# Nanobody mutations at the interface with a Myxococcia Dabb family protein

Target, a Dabb family protein from Myxococcia (possibly a single domain of it): MIERVVLIKLKPEFATDEQRAAIAETTAATLPQAEGVRALRIGTPADARTRRDWDLCLQVVLDDVDAVERYRVDRVHRAYADEFLKPLMAKIHVFNFERFEAVAVS

Starting nanobody (both chains are numbered sequentially): QVQLVESGGALVQPGGSLRLSCAASGFTFRARILRWYRQAPGKEREWVAGMAILVGATSYEDSVKGRFTISRDDARNTVYLQMNSLKPEDTAVYYCNVLSRGEYWGQGTQVTVSS

This is the structural model for those sequences.
Amino acid sequence: MIERVVLIKLKPEFATDEQRAAIAETTAATLPQAEGVRALRIGTPADARTRRDWDLCLQVVLDDVDAVERYRVDRVHRAYADEFLKPLMAKIHVFNFERFEAVAVS
Amino acid sequence: QVQLVESGGALVQPGGSLRLSCAASGFTFRARILRWYRQAPGKEREWVAGMAILVGATSYEDSVKGRFTISRDDARNTVYLQMNSLKPEDTAVYYCNVLSRGEYWGQGTQVTVSS
């Protein structure tokens, strides 16, 4: 399992609580439809230090590195990235990690 | 069931204006990304404009910037494409599309710009 982590800094005009929520809701309605997406989590800054550098965190779960490539070129993902996200963002960092999971028992 | 219906296409003289409509049924546009495409005879279908409905952000292909404007009417679940300063090169069948896995294209609406 691959966890694809995407960190996004928005342009200042979109970096409000209301716009972050709207962008998150739009992302939640769009990216799960892209090829290979097993799960999607979307985060907004939990504190001022995080908000200084980042506005959104996307965590996309994919099967393997071949699935990452199919997702990367998928029409839904490409249109989301090129037509929606790119005009709104100031910077973006993308990482693909092999998932190591521990289940908390309480 | 989900349906998109385009309307408003017509024959118009160069320099004229038209407003196209895209009405949705079976879902709401709210958090969707709506796109306008066009296809001229003998050419590939090309992207014209898009709107992220909830965010209100719009984008346009370079040749239509300043002439075409997307707007929305949430109460009617409808998106519009206002086309001004129309040119013969804008002649095409116009389609709306909601960004999704499936390639769903309605019948389109014909816009003809001719003197």
């Amino acid at each position: 399992m691959i966890e694809r982590v995407v960190l996004i800094k928005l342009k200042p005009e979109f970096a409000t609580d209301e716009q972050r929520a709207a962008i998150a809701e739009t992302t939640a309605a769009t990216l799960p439809q892209a090829e290979g997406v097993r799960a999607l989590r979307i985060g907004t800054p939990a504190d001022a230090r995080t908000r200084r550098d980042w506005d959104l965190c996307l965590q996309v779960v994919l099967d393997d590195v071949d699935a990452v490539e199919r997702y990367r070129v998928d029409r839904v993902h490409r249109a989301y990235a090129d037509e929606f996200l790119k005009p709104l963002m100031a910077k973006i960092h993308v990482f693909n990690f092999e998932r190591f999971e521990a289940v908390a028992v309480s | 069931q989900v349906q998109l219906v385009e309307s408003g296409g017509a024959l118009v003289q160069p320099g004229g204006s038209l407003r196209l409509s895209c009405a949705a049924s079976g879902f709401t546009f709210r958090a969707r990304i709506l796109r306008w495409y066009r296809q001229a005879p003998g050419k590939e279908r090309e992207w014209v404009a898009g709107m992220a409905i909830l965010v209100g952000a719009t984008s346009y292909e370079d040749s239509v910037k300043g002439r075409f404007t997307i707007s929305r009417d949430d109460a009617r679940n409808t998106v519009y494409l206002q086309m001004n300063s129309l040119k013969p090169e804008d002649t095409a069948v116009y389609y709306c599309n909601v960004l999704s896995r499936g390639e769903y294209w309605g019948q389109g609406t014909q816009v003809t710009v001719s003197s």

All structures and binding changes described here are computational predictions, not experimental observations.

## The CDR loops and the target helices

Step 1. With Arg32→Thr and Leu99→Phe introduced into the binder, predicted affinity falls sharply from that of the starting design, the first baseline. In CDR3, Leu99 rests against target Thr30, Val76 and Ala79, while Arg32 in CDR1 only grazes target Ala29 and Gln33. The variant cannot be placed reliably on the target. A rigid aromatic ring may fit poorly where leucine sits, but either mutation could be responsible, and neither is kept.

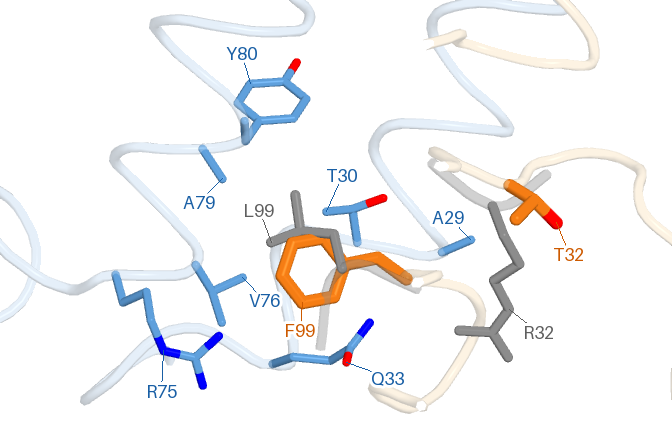
Binder Leu99→Phe and Arg32→Thr near target Ala29, Thr30, Gln33, Val76 and Ala79, with old side chains in gray, new ones in orange and target residues in blue. The close-ups each come from a single predicted structure, whose polar contacts are dashed; the discussion ignores those that don't recur across predictions.

Step 2. Ile53→Val in the binder likely gives much poorer binding than the baseline. Ile53, in CDR2, has no lasting contact with the target, yet removing one methyl group leaves the binding mode uncertain. The contacts do not explain this result, and isoleucine stays.

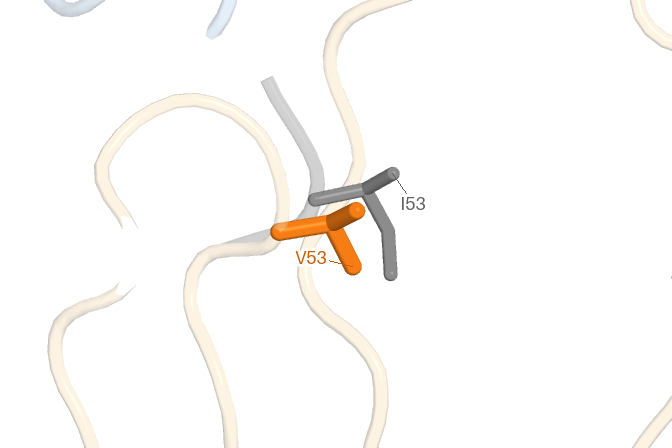
Binder Ile53→Val, with no target residue near enough to be drawn.

Step 3. The variant carrying Ile33→Leu and Arg101→Ala should bind far less tightly than the baseline. Binder Ile33, in CDR1, lies against target Thr26 and Phe84, and Arg101, in CDR3, against target Gln33. Leucine preserves hydrophobic bulk with different branching, whereas alanine removes a long, charged side chain. No dependable complex emerges to separate their effects, and the pair is dropped.

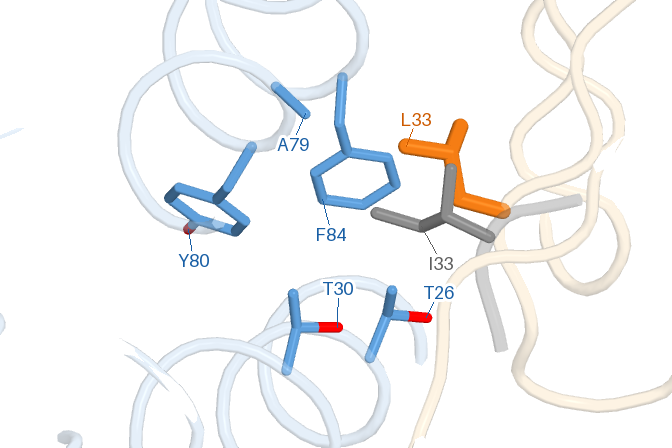
Binder Ile33→Leu beside target Thr26, Thr30 and Phe84.

Step 4. Ser100→Ala with Arg101→Lys is predicted to weaken binding greatly. In the baseline, binder Ser100 only brushes target Gln33 and Val76, next to the contact between Arg101 and Gln33. Both CDR3 mutations are conservative, removing a hydroxyl and exchanging one positive group for another, yet the variant's position on the target is unresolved. The contacts offer no clear reason, and the baseline stands.

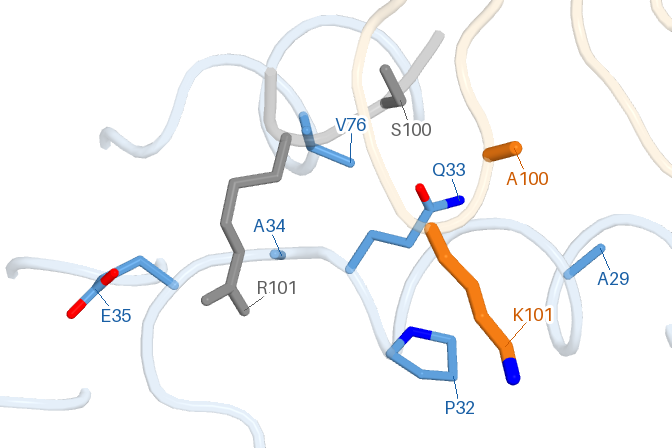
Binder Ser100→Ala and Arg101→Lys, overlaid on the baseline pose, near target Ala29, Gln33 and Val76.

Step 5. If Arg30→Lys and Ile33→Gly are made in the binder, computed binding goes down steeply. Arg30, in CDR1, forms a salt bridge with target Glu25, and lysine at least retains the charge. Glycine removes the whole side chain that meets target Thr26 and Phe84 and makes the backbone more flexible. That seems the likelier cause, although the mutations are not separated and the modelled complex is unreliable. Both are discarded.

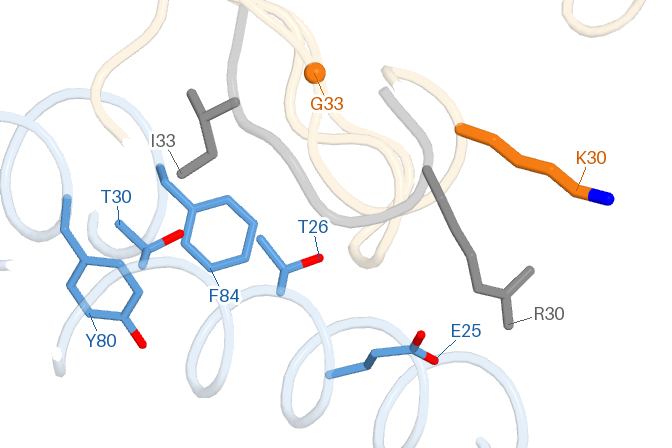
Binder Arg30→Lys and Ile33→Gly, overlaid on the baseline pose, near target Glu25, Thr26 and Phe84.

Step 6. With Val55→Phe and Arg101→Trp introduced, the expected affinity drops far below the baseline. Binder Val55, in CDR2, nestles against target Ala22, Ile23 and Phe84, a nonpolar patch that may have little room for a ring. Tryptophan meanwhile puts a large aromatic group where Arg101 meets the polar target Gln33. Either could upset the fit, and the variant, which adopts no well-defined position, is set aside.

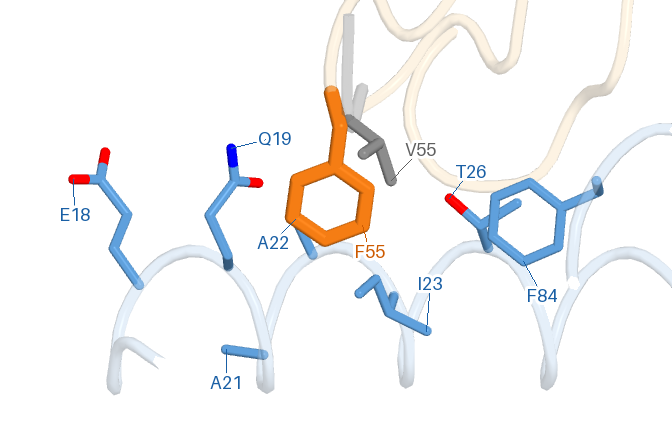
Binder Val55→Phe, overlaid on the baseline pose, beside target Ala22, Ile23 and Phe84.

Step 7. Ser59→Glu and Leu99→Arg together likely make a much poorer binder than the baseline. Ser59, in CDR2, has only a glancing contact with target Glu83, so glutamate could bring like charges together. Arginine places a charge where Leu99 meets the uncharged target Thr30, Val76 and Ala79. Both liabilities are inferred, since the variant has no trustworthy placement, and neither mutation is retained.

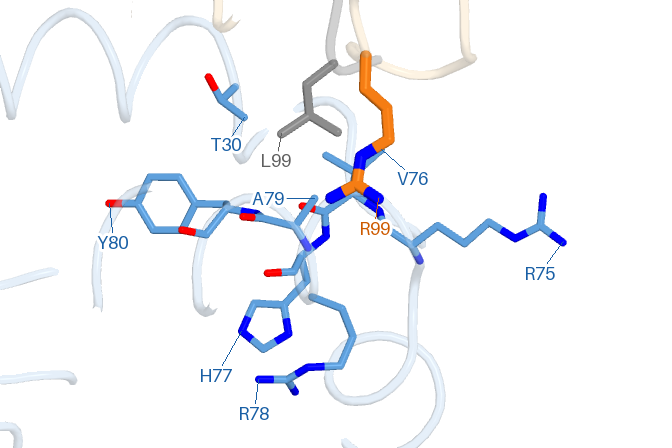
Binder Leu99→Arg, overlaid on the baseline pose, near target Thr30, Arg75, Val76 and Ala79.

Step 8. The variant with Arg30→Tyr and Arg101→Phe should bind much more weakly than the baseline. Tyrosine cannot reproduce the salt bridge from binder Arg30 to target Glu25, and phenylalanine offers no polar group to target Gln33. The binding mode becomes uncertain, so the loss cannot be assigned to either site. The starting design remains the baseline.

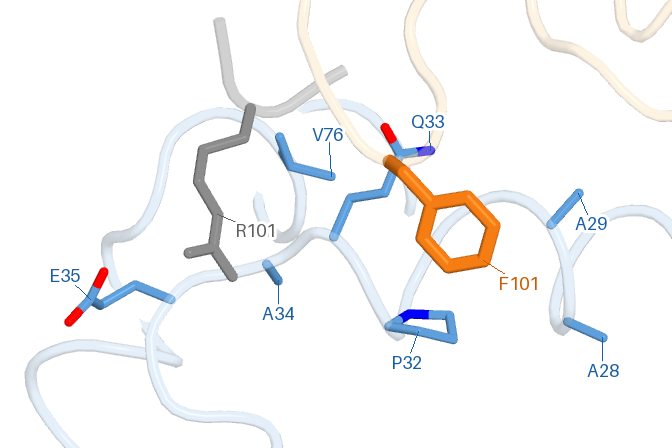
Binder Arg101→Phe, overlaid on the baseline pose, near target Ala29, Pro32 and Gln33.

## The contact with target Glu83

Step 9. Arg35→Thr has essentially no effect on predicted binding. Binder Arg35, at the end of CDR1, forms a salt bridge with target Glu83, whereas the short, neutral threonine makes no persistent contact. The bridge thus appears to add little, perhaps because pairing the charges only repays the cost of removing water from them. With no gain, the baseline keeps arginine.

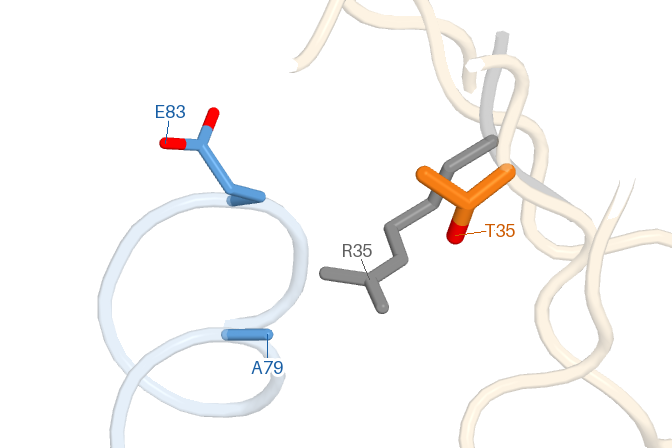
Binder Arg35→Thr near target Ala79 and Glu83.

## CDR1 and CDR3

Step 10. If Arg32→Tyr and Arg101→Asn are made, modelled binding goes up. Binder Tyr32 has no stable contact in place of arginine's faint ones with target Ala29 and Gln33. Asn101 exchanges the contact with target Gln33 for a backbone-to-backbone hydrogen bond with target Ala29.

Other binder residues shift too: Ile33 reaches target Thr30, framework Trp47 hydrogen-bonds to target Glu83, and Ser59 hydrogen-bonds to the backbone of that glutamate, while Leu99 loses target Ala79. The gain may reflect a slight reseating of the whole binder, and neither mutation can be credited alone. It does show that Arg101 is replaceable, despite the earlier losses. This variant becomes the baseline.

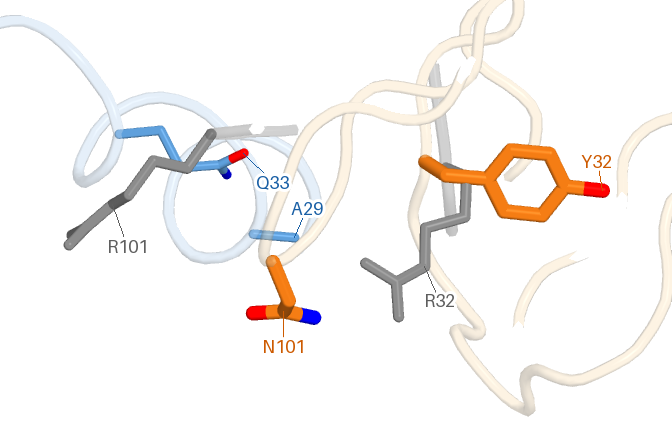
Binder Arg32→Tyr and Arg101→Asn near target Ala29 and Gln33, with the previous binder overlaid on the new pose.

Step 11. With Arg30→Lys and Ile33→Leu introduced, predicted affinity rises above the new baseline. Binder Lys30 gives up arginine's salt bridge to target Glu25 and forms no regular contact. Leu33 keeps target Thr26 and Phe84 but releases Thr30. Between them, Tyr32 now lies against target Glu25, Thr26 and Ala29. Elsewhere, binder Ala31 leaves target Glu25, Asn101 loses its backbone hydrogen bond, and Arg35 no longer sits near the like-charged target Arg75.

Laying the tyrosine ring along the helix and easing that repulsion plausibly outweigh the losses. Both mutations appeared in much weaker variants in steps 3 and 5, so their partners or the surrounding sequence evidently matter. Both are carried into the baseline.

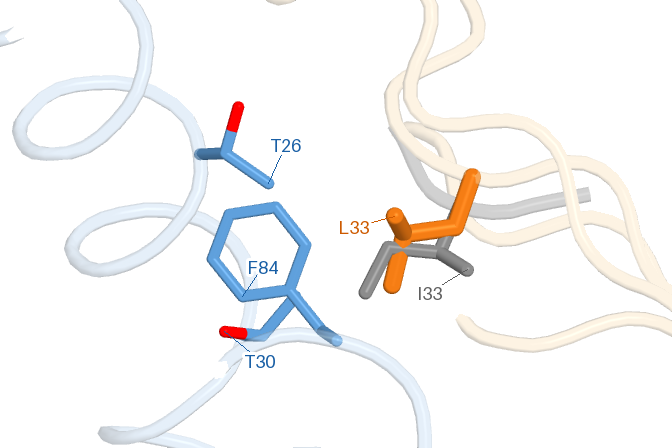
Binder Ile33→Leu against target Thr26, Thr30 and Phe84.

Step 12. Leu33→Ala and Gly102→His in the binder likely leave it far poorer than the baseline. Alanine is probably too short to cover target Thr26 and Phe84 as leucine does. Histidine adds a ring in CDR3 where Gly102 just skims target Gln33. The variant has no credible placement, either change could account for the loss, and both are dropped.

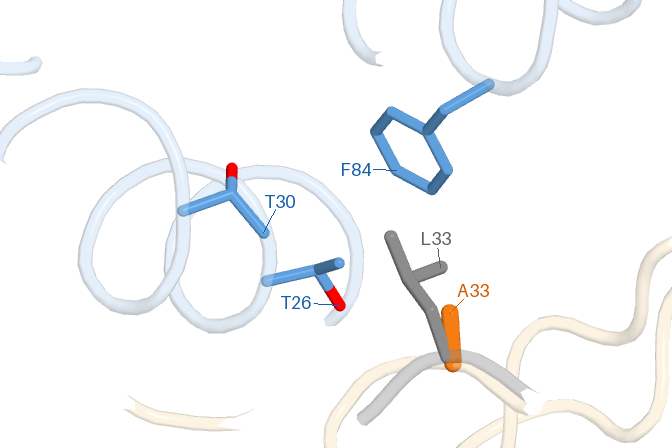
Binder Leu33→Ala, overlaid on the baseline pose, near target Thr26, Thr30 and Phe84.

Step 13. The variant with Leu99→Tyr and Gly102→Asn should bind far less tightly than the baseline. Binder Leu99 by now contacts only target Thr30, whereas tyrosine also reaches Val76 and Gln33 and hydrogen-bonds to the latter. Asn102, like glycine, hardly engages target Gln33. The contacts do not explain the loss, and show that a broader interface need not be a better one. The baseline is unchanged.

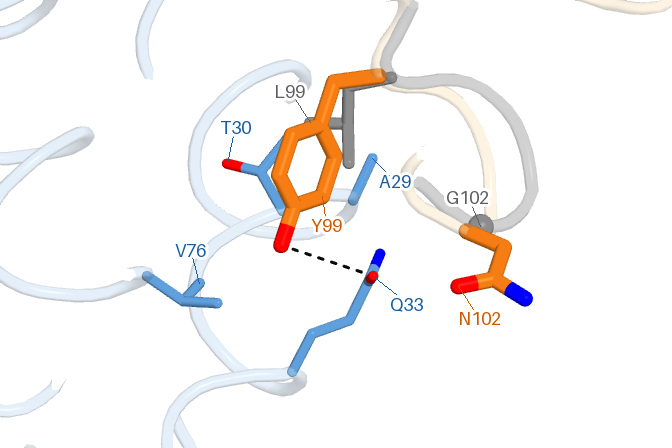
Binder Leu99→Tyr and Gly102→Asn beside target Thr30, Gln33 and Val76.

Step 14. Tyr32→His with Glu103→Arg weakens computed binding severely. Histidine offers a smaller ring where binder Tyr32 covers target Glu25, Thr26 and Ala29. In CDR3, Glu103 forms a salt bridge with target Arg75, and arginine would turn that attraction into repulsion. The charge reversal is a natural suspect, but it is not tested alone and the variant's pose is indeterminate. Neither mutation is kept.

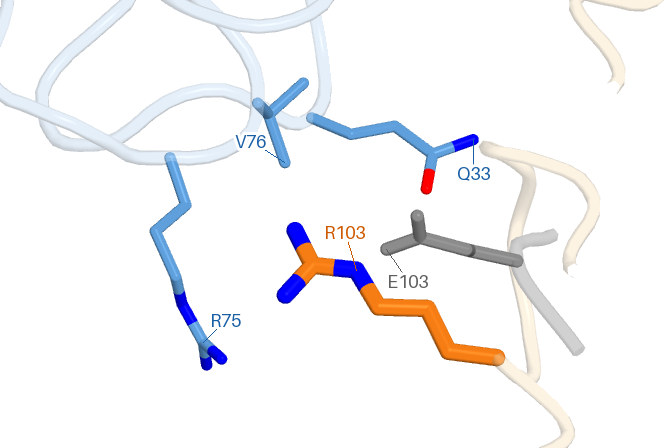
Binder Glu103→Arg near target Gln33, Arg75 and Val76.

Step 15. If Gly102→Val is made alone, predicted binding goes down sharply. Valine loses even glycine's marginal contact with target Gln33, and binder Arg35 again approaches the like-charged target Arg75. CDR3 may need a backbone shape or a close fit that only glycine allows, which would also agree with the histidine and asparagine variants. Glycine stays.

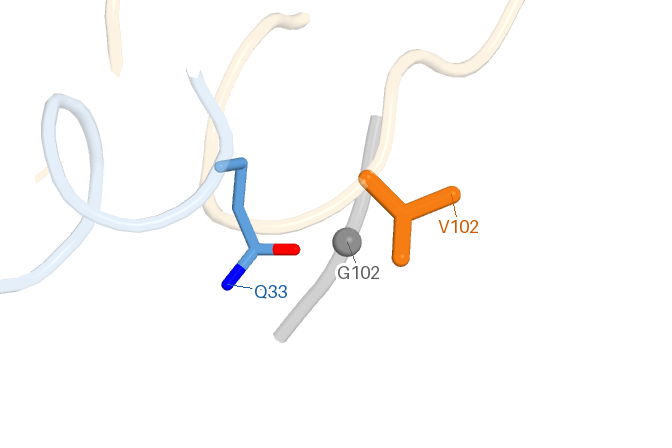
Binder Gly102→Val near target Gln33.

## CDR2 and CDR1 around target Phe84

Step 16. With Leu33→Ile and Val55→Tyr introduced, expected affinity falls steeply. In the baseline, binder Val55 sits among target Phe14, Ala22, Ile23, Phe84 and Leu88, and its backbone hydrogen-bonds to target Gln19. Isoleucine at 33 has already been accommodated against target Thr26 and Phe84, so crowding by tyrosine is the likelier problem, echoing the phenylalanine in step 6. No reliable complex confirms this, and the pair is discarded.

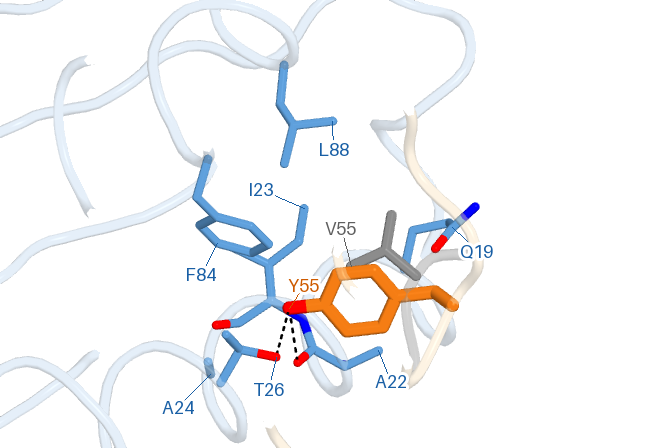
Binder Val55→Tyr near target Gln19, Ala22, Ile23, Phe84 and Leu88.

Step 17. Leu33→Asn and Leu54→Met likely yield a much poorer binder than the baseline. Asparagine brings a polar amide to the spot where leucine meets target Thr26 and Phe84. Methionine is a more flexible substitute for Leu54, which leans on target Ala22 and Glu25 from CDR2. Lost hydrophobic contact at 33 would fit the glycine and alanine variants, but the pose is uncertain and the effects are confounded. Both leucines remain.

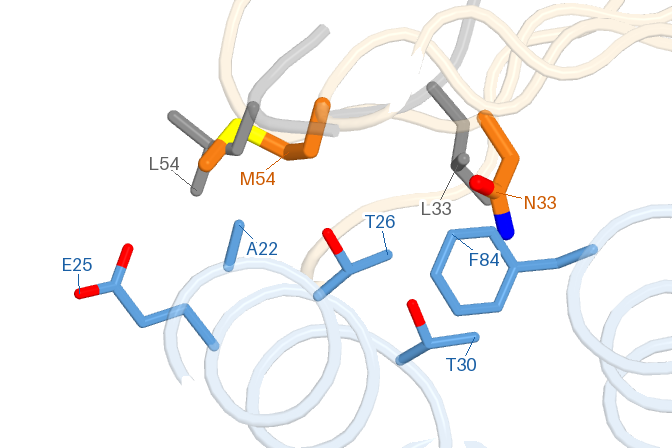
Binder Leu33→Asn and Leu54→Met near target Ala22, Glu25, Thr26 and Phe84.

Step 18. The Ser59→Met variant should bind more tightly than the baseline. Binder Ser59 hydrogen-bonds to the backbone of target Glu83 and touches Pro87. Methionine gives up that bond and extends across target Phe84, Pro87 and Leu88. Its long, flexible, nonpolar side chain probably buries hydrophobic surface that serine cannot reach and that the glutamate of step 7 would suit poorly. Here the gain belongs to a single mutation, which enters the baseline.

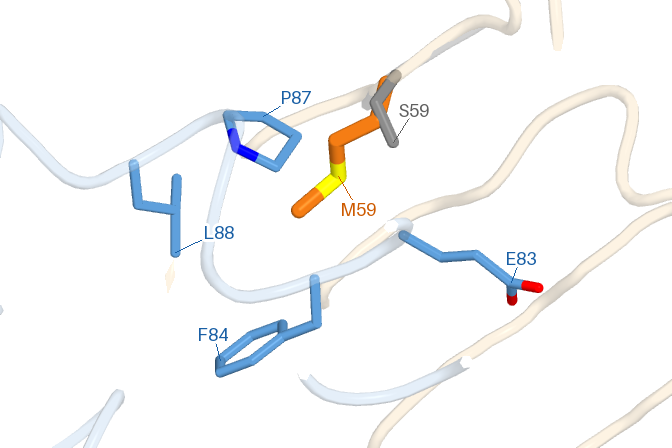
Binder Ser59→Met against target Phe84, Pro87 and Leu88, with Glu83 nearby.

Step 19. Tyr32→Lys with Leu54→Phe is predicted to weaken binding greatly. In the baseline, binder Tyr32 hydrogen-bonds to target Glu25 as well as covering Glu25, Thr26 and Ala29. Lysine could pair with the glutamate but lacks the flat ring, and phenylalanine may be too bulky where Leu54 meets target Ala22 and Glu25. The variant cannot be positioned with any certainty, neither effect is isolated, and the baseline stands.

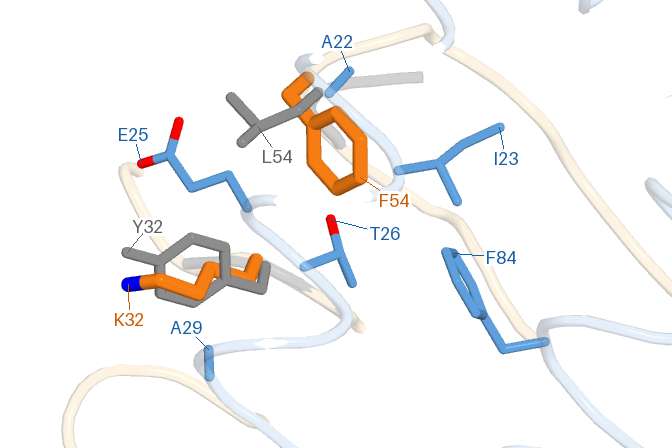
Binder Tyr32→Lys and Leu54→Phe, overlaid on the baseline pose, near target Ala22, Glu25, Thr26 and Ala29.

## The assembled interface

The best design is that of step 18, carrying Arg30→Lys, Arg32→Tyr, Ile33→Leu, Ser59→Met and Arg101→Asn. It is predicted to bind far better than the starting nanobody, and its interface is modelled with confidence.

Final sequence: QVQLVESGGALVQPGGSLRLSCAASGFTFKAYLLRWYRQAPGKEREWVAGMAILVGATMYEDSVKGRFTISRDDARNTVYLQMNSLKPEDTAVYYCNVLSNGEYWGQGTQVTVSS

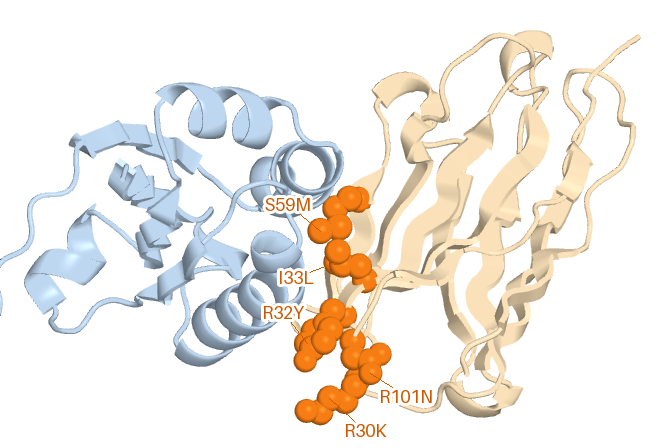
The final complex, with the target in pale blue, the binder in pale orange and side chains that differ from the start as orange spheres.

The predictions favor nonpolar side chains around target Phe84, which is contacted by binder Leu33, Ala52, Val55 and Met59. Position 33 suits a medium-sized aliphatic residue, and position 55 a compact one that fits target Phe14, Ala22 and Ile23. Position 59 suits a long hydrophobic chain reaching target Pro87 and Leu88, the only gain traced to one mutation. Binder Leu54 and Leu99 extend the contact to target Ala22 and Thr30, and Ala57 meets target Phe14.

The favored polar contacts run from binder Tyr32 to target Glu25, with the ring lying along the helix, from framework Tyr37 to target Glu83, beside Trp47, and from Glu103 to target Arg75. The starting salt bridges from binder Arg30 and Arg35 appear dispensable.

The predictions most directly disfavor Gly102→Val and Ile53→Val, although neither binder position makes a substantial contact. On the weaker evidence of paired mutations, they also argue against tiny or polar residues at 33, aromatic rings at 54, 55 and 99, replacing Tyr32, and a positive charge at 103 facing target Arg75.